The starting design is a nanobody (VHH) modelled against peptide methionine sulfoxide reductase MsrB from Yersinia pestis.

Starting design: EVQLVESGGGLVQPGRSLTLSCAASGFTFGYDWDGWYRQAPGKQRELVAAIDGGYTLYADSVKGRFTISRDNAKNSIYLQMNSLRPEDTALYYCARLVLSEYGPDEVVWGQGTQVTVSS

Target: MAKELNPTENIEKLSDIQRYVTQERGTEAPFTGKLLHNKRDGVYQCLCCHQPLFISESKFDSGCGWPSFYQPIDADSIRYIDDYSHNMHRIEIRCGNCDAHLGHVFPDGPQPTGERYCINSASLNFVDDQNGEQTAG

The predicted pose of the binder on its target:
Amino acid sequence: MAKELNPTENIEKLSDIQRYVTQERGTEAPFTGKLLHNKRDGVYQCLCCHQPLFISESKFDSGCGWPSFYQPIDADSIRYIDDYSHNMHRIEIRCGNCDAHLGHVFPDGPQPTGERYCINSASLNFVDDQNGEQTAG
Amino acid sequence: EVQLVESGGGLVQPGRSLTLSCAASGFTFGYDWDGWYRQAPGKQRELVAAIDGGYTLYADSVKGRFTISRDNAKNSIYLQMNSLRPEDTALYYCARLVLSEYGPDEVVWGQGTQVTVSS
């Protein structure tokens, strides 16, 4: 991968919750994410490696307490993993570049995809289309 | 259905301590986070403390003063509040994240217990 995708340096700067989510497969507490109510136009990148993952166009309000998207920016940017924890079968989502944990995908989303990518704010870095301002989730 | 019932609120003087309890009941397929949130008049509901496994998270305004704990055998969540300040005055809600296999996870809320800190 290119030098701009340097997860080691970014991992050293992670807050406790960002580390718990991305490195330990944790889930951030609902309604606490910095990017939950973000309405700005832009790109949501992997916090750890800055790979583009979602665009603001696909973000929607699901009411569930975490950022929600109906599709990734590119199917190859995401890795899908069967998750059998909690005596359930769910599909975990990881960054396709650096394997950081992001969240889960469900079949209860809106058109056009019918899918809901339920993503921890603490796994994302947002880049504003207007001014390039970055906001770590 | 999951139900959460808070108790332990009341009127206390600044600098004193109070313990909130939350009893959970009802069937759930699974759950993840338990937490305490609070809402003061005219303000948005905010996270106070949350717990998932051994991991805990606290609002900056309560770090070092409040401690969340969970007793899985009693299906109960606790908030130990020390060194209370007038700005801690709020309605305190217990919350549990109930997991879903194919639908949205749901945050279940209790009815709330009032904590008032004043002389």

The binder's CDR3 lies against target W66 and H86 to R90, with binder D105 forming a salt bridge to that arginine. CDR2 meets the target helix bearing I17 and Y20, while binder W33 and several framework residues cover the target loop from T27 to T32. Numbering is sequential along each chain, not an antibody scheme.

All structures and outcomes here are computed predictions, untested by experiment. Each design is made from and compared with the baseline, the best design so far. Residues belong to the binder unless marked as the target's.

## Design 1: CDR2 and CDR3

What verdict would you give G54D, L99Y, S100Y and E101P together? Favourable: predicted binding rises greatly, and this becomes the baseline.

Y99 keeps leucine's contacts with target H86 and M88 and also reaches target R90. Y100 gives up a backbone hydrogen bond to that arginine, P101 keeps target M88 but leaves target H89, and position 54 still has no stable contact. Nearby, D32 switches its hydrogen bond from target T27 to H86. No single mutation can take the credit.

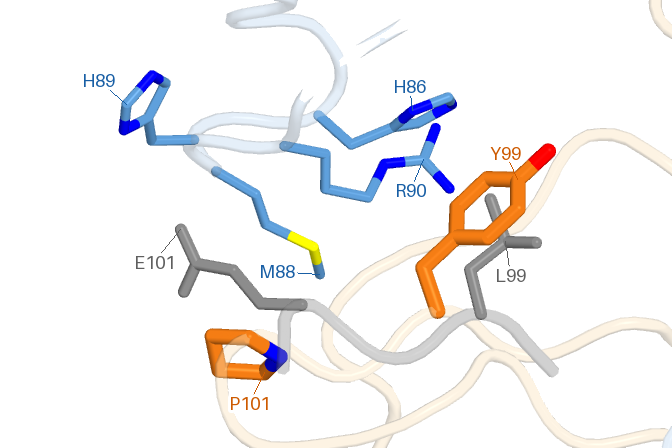
L99Y and E101P with target H86, M88, H89 and R90, showing old side chains in gray, new ones in orange and target residues in blue. Here and below, any dashes link polar atoms that lie close in one sampled model; the text follows the consensus of the predictions, so the two can differ.

## Design 2: Across the CDRs

How would you characterise D32K, Y55F, L97D and Y99L together? Predicted binding is severely impaired.

The binder cannot be placed reliably, so its new contacts are unknown. Reversing the charge that faces target H86, or putting a carboxylate against target W66, could each contribute.

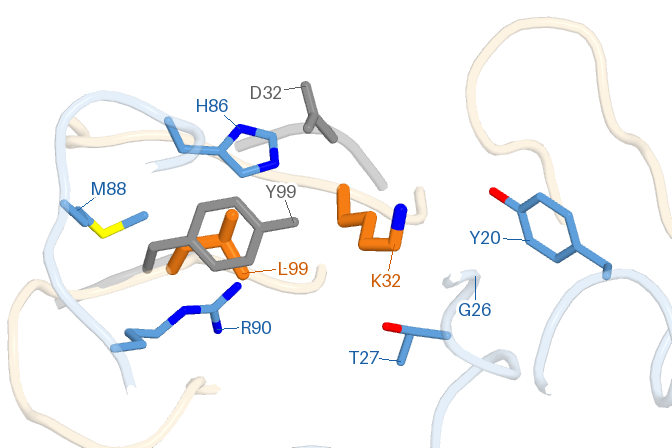
Y99L and D32K with target Y20, T27, H86, M88 and R90.

## Design 3: Position 57

Does L57D improve, impair or maintain binding? It is predicted to improve it, and D57 joins the baseline.

Both side chains only graze target I17, but Y55 now rests against that residue. Aspartate may suit this peripheral position better than a greasy leucine.

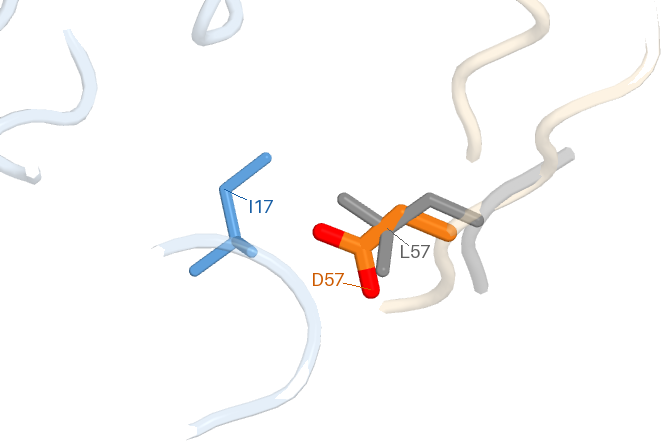
L57D with target I17.

## Design 4: Position 30

Does G30L cost us anything? Yes, predicted binding falls.

Leucine packs against target H86, which glycine only brushes. The added contact does not explain the loss; perhaps CDR1 needs glycine's backbone freedom.

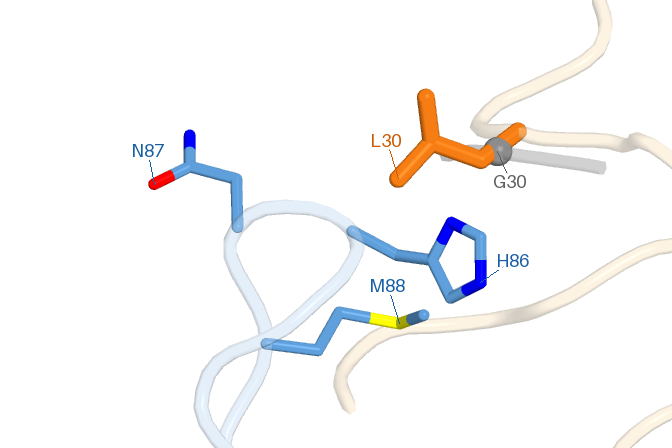
G30L with target H86, N87 and M88.

## Design 5: Position 99

Would Y99L hurt binding? Yes, predicted binding suffers badly.

Leucine still meets target H86 and M88 but lacks tyrosine's contact with target R90. D32 bonds to target T27 again, while D52 loses contacts with target Y20 and T27, suggesting a shift across the interface.

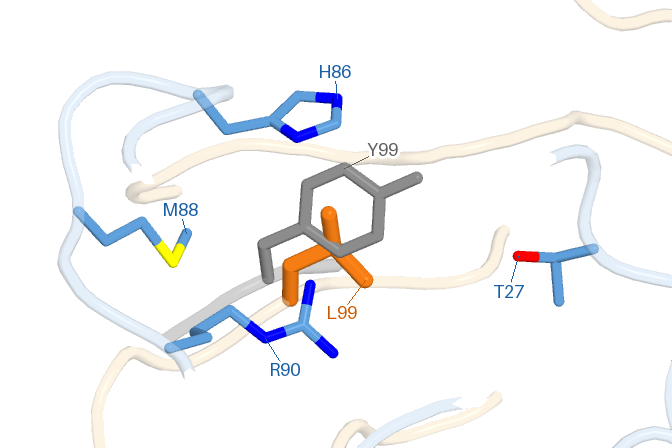
Y99L with target T27, H86, M88 and R90.

## Design 6: Position 31

True or false: Y31D is predicted to bind less tightly than the baseline? True, modelled binding weakens.

Tyrosine's glancing contact with target H86 disappears, as does the bond from D52 to the target T27 backbone. F29 and G30 gain contacts with target H86, however, so the cause is unclear.

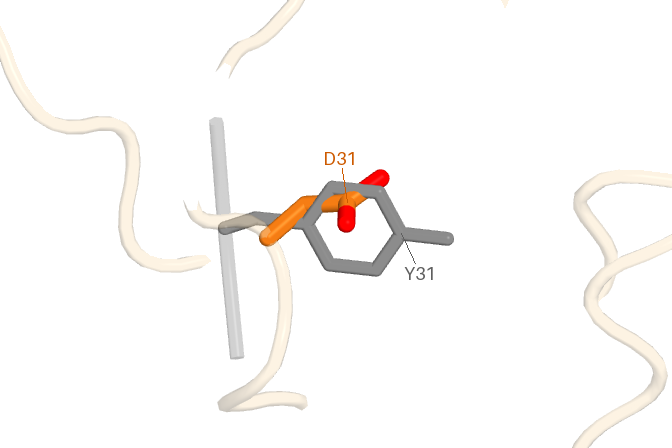
Y31D, with no target residue near enough to draw.

## Design 7: Positions 52 and 99

What is your verdict on D52L with Y99T? Unfavourable: predicted binding drops sharply.

No reliable pose emerges. Leucine cannot make aspartate's side-chain hydrogen bonds to target Y20 and the T27 backbone, and threonine is much smaller than the tyrosine it replaces. Either change could be responsible.

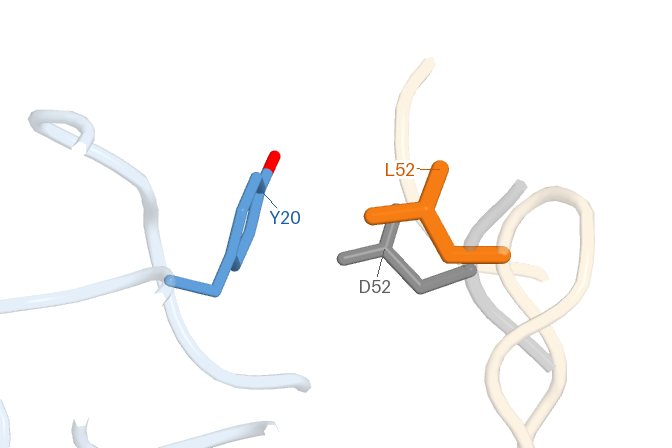
D52L with target Y20, the old binder laid onto the new pose.

## Design 8: Positions 52 and 57

How would you describe the effect of D52Y with D57E? Predicted binding is heavily impaired.

Y52 lies against target I17 and Y20 but loses the hydrogen bonds to target Y20 and T27. Position 57 loses its light touch on target I17, and Y55 shifts toward target D16 and E24. Bulk seems a poor substitute for aspartate's polar contacts, though E57 may share the blame.

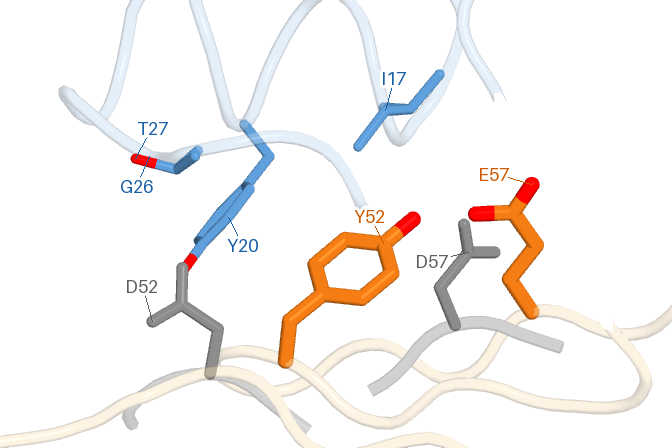
D52Y and D57E with target I17, Y20, G26 and T27.

## Design 9: Position 32

Would you expect D32S to improve, impair or maintain binding? The prediction is a large impairment.

Serine loses the hydrogen bond to target H86 and finds no lasting partner. W33 gains bonds to the backbone of target T27 and E28, but D52 loses contacts with target Y20 and T27. Aspartate's reach and charge probably suit the histidine better.

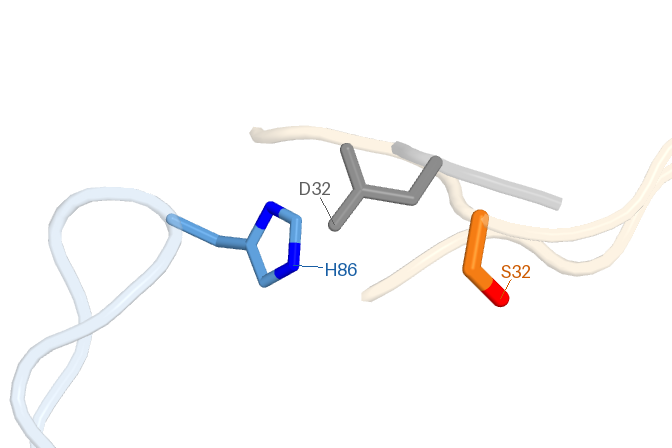
D32S with target H86.

## Design 10: Position 99

Does Y99I carry a cost? Yes, a large loss of predicted binding.

Like leucine, isoleucine keeps target H86 and M88 and loses target R90. Again D32 bonds to target T27 while D52 lets go of it, so both branched side chains may encourage the same rearrangement.

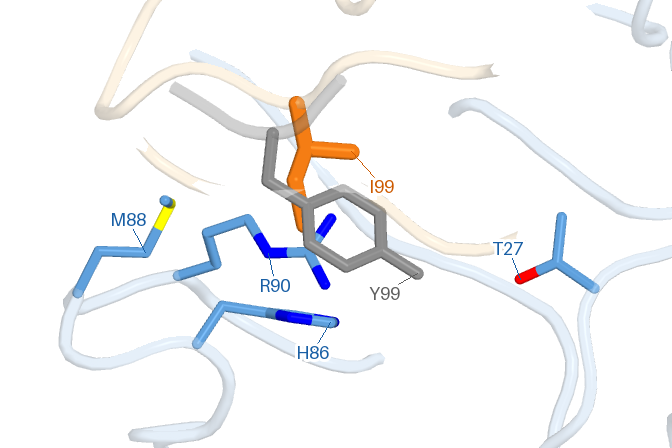
Y99I with target T27, H86, M88 and R90.

## Design 11: Positions 29 and 99

Would F29S with Y99P hurt binding? No, the pair is predicted to help, and both enter the baseline.

S29 gives up phenylalanine's contact with target M88. P99 holds target H86 and M88 without reaching R90, so that contact is dispensable here. Meanwhile L97 gains target P30, and P104 gains target C64 and F106. Proline's constrained backbone may seat CDR3 better, but its effect is not separated from that of F29S.

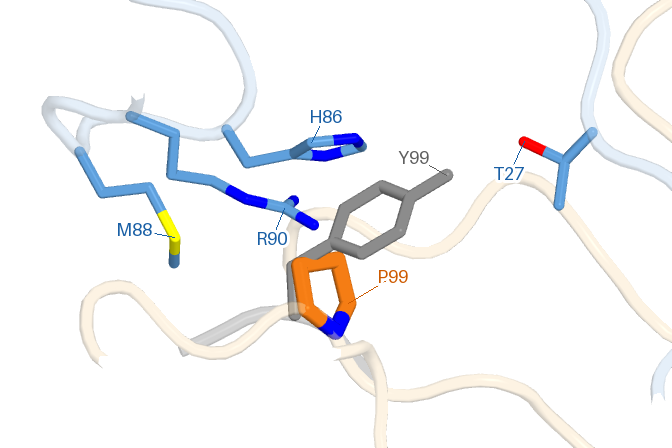
Y99P with target T27, H86, M88 and R90.

## Design 12: Position 99

True or false: P99I is predicted to bind less tightly than the baseline? True, and by a wide margin.

Isoleucine trades target H86 for R90, while L97 leaves target P30 and P104 leaves target C64. D32 once more takes over target T27 from D52. Loop shape appears to matter more than reaching the arginine.

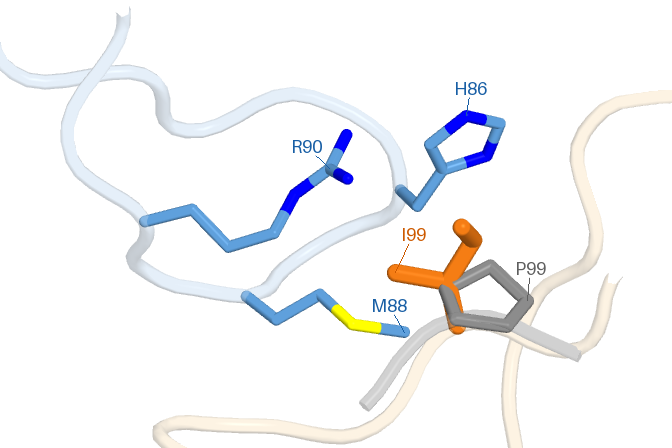
P99I with target H86, M88 and R90.

## Design 13: Position 104

What verdict does P104E earn? Unfavourable: predicted binding falls steeply.

Proline nestles among target C64, W66, F106, R116 and C118. Glutamate leaves this largely nonpolar patch for target D108, where like charges probably repel despite a backbone hydrogen bond. The salt bridge from D105 to target R90 also breaks, and P99 leaves target H86 and M88.

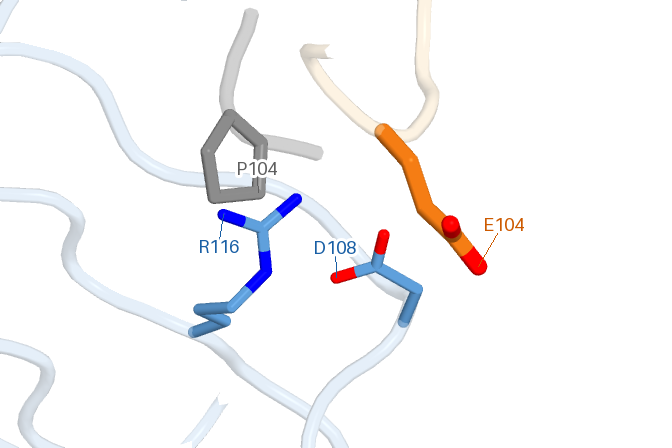
P104E with target D108 and R116, the old binder laid onto the new pose.

## Design 14: Positions 29 and 100

How would you characterise S29L with Y100N? Predicted binding is essentially unchanged, and the baseline stays.

Position 29 has no stable contact either way, and asparagine skims target M88, R90 and F106 as tyrosine does. D52 loses its bond to target T27 here too, so that loss alone seems insufficient to explain the earlier declines.

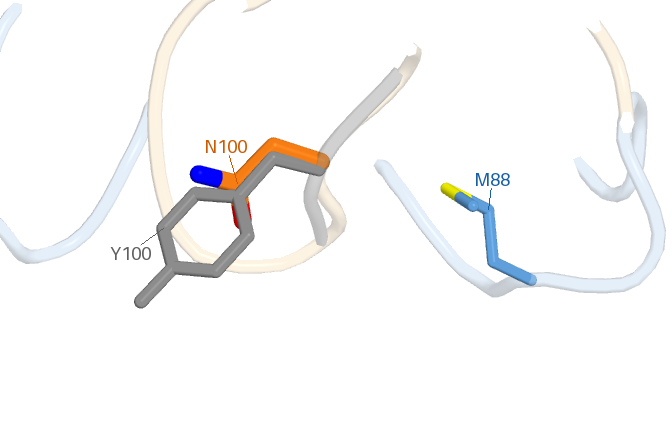
Y100N with target M88.

## Design 15: Positions 99 and 103

Does P99Y with G103S improve, impair or maintain binding? It is predicted to impair it.

Tyrosine regains target R90, but S103 loses glycine's faint contacts with target R90, F106 and D108. L97 slips off target P30, and P104 off target C64 and F106. Either mutation could be reshaping CDR3.

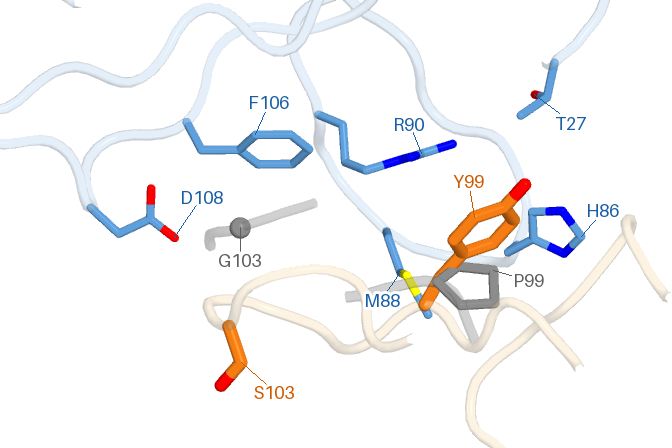
P99Y and G103S with target H86, M88, R90, F106 and D108.

## What the predictions favour

Design 11 is the best overall, with far better predicted binding than the start. It carries F29S, G54D, L57D, L99P, S100Y and E101P.

Final design: EVQLVESGGGLVQPGRSLTLSCAASGFTSGYDWDGWYRQAPGKQRELVAAIDGDYTDYADSVKGRFTISRDNAKNSIYLQMNSLRPEDTALYYCARLVPYPYGPDEVVWGQGTQVTVSS

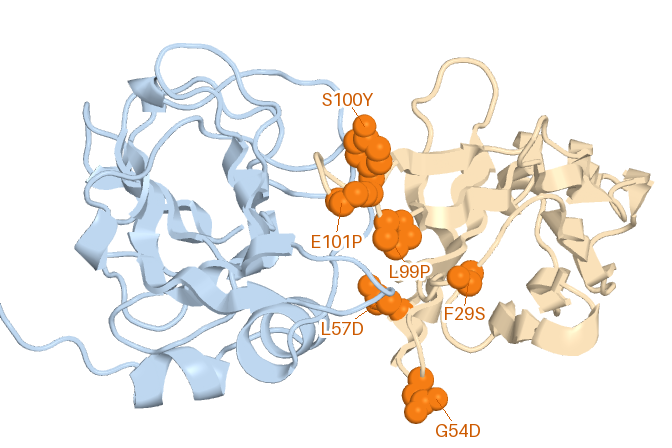
The final complex, with the target in pale blue, the binder in pale orange and side chains that differ from the start as orange spheres.

The predictions favour a CDR3 with compact, rigid side chains: P99 against target H86 and M88, and P104 in the patch around target W66 and F106. Tyrosine is also workable at 99. They favour aspartate at 32 and at 52, where it hydrogen-bonds to target Y20 and T27, along with G30, Y31 and a peripheral D57.

The modelled interface also rests on the salt bridge from D105 to target R90, on Y55 against the target helix, and on aromatic or aliphatic W33, Y37, L47, L97, V107 and W109 along target A29 to T32, though none of these is varied alone. Positions 29 and 100 appear tolerant.

The predictions argue against leucine or isoleucine at 99, glutamate at 104, serine at 32, leucine at 30 and aspartate at 31. On the evidence of paired mutations only, they also disfavour bulky replacements for D52.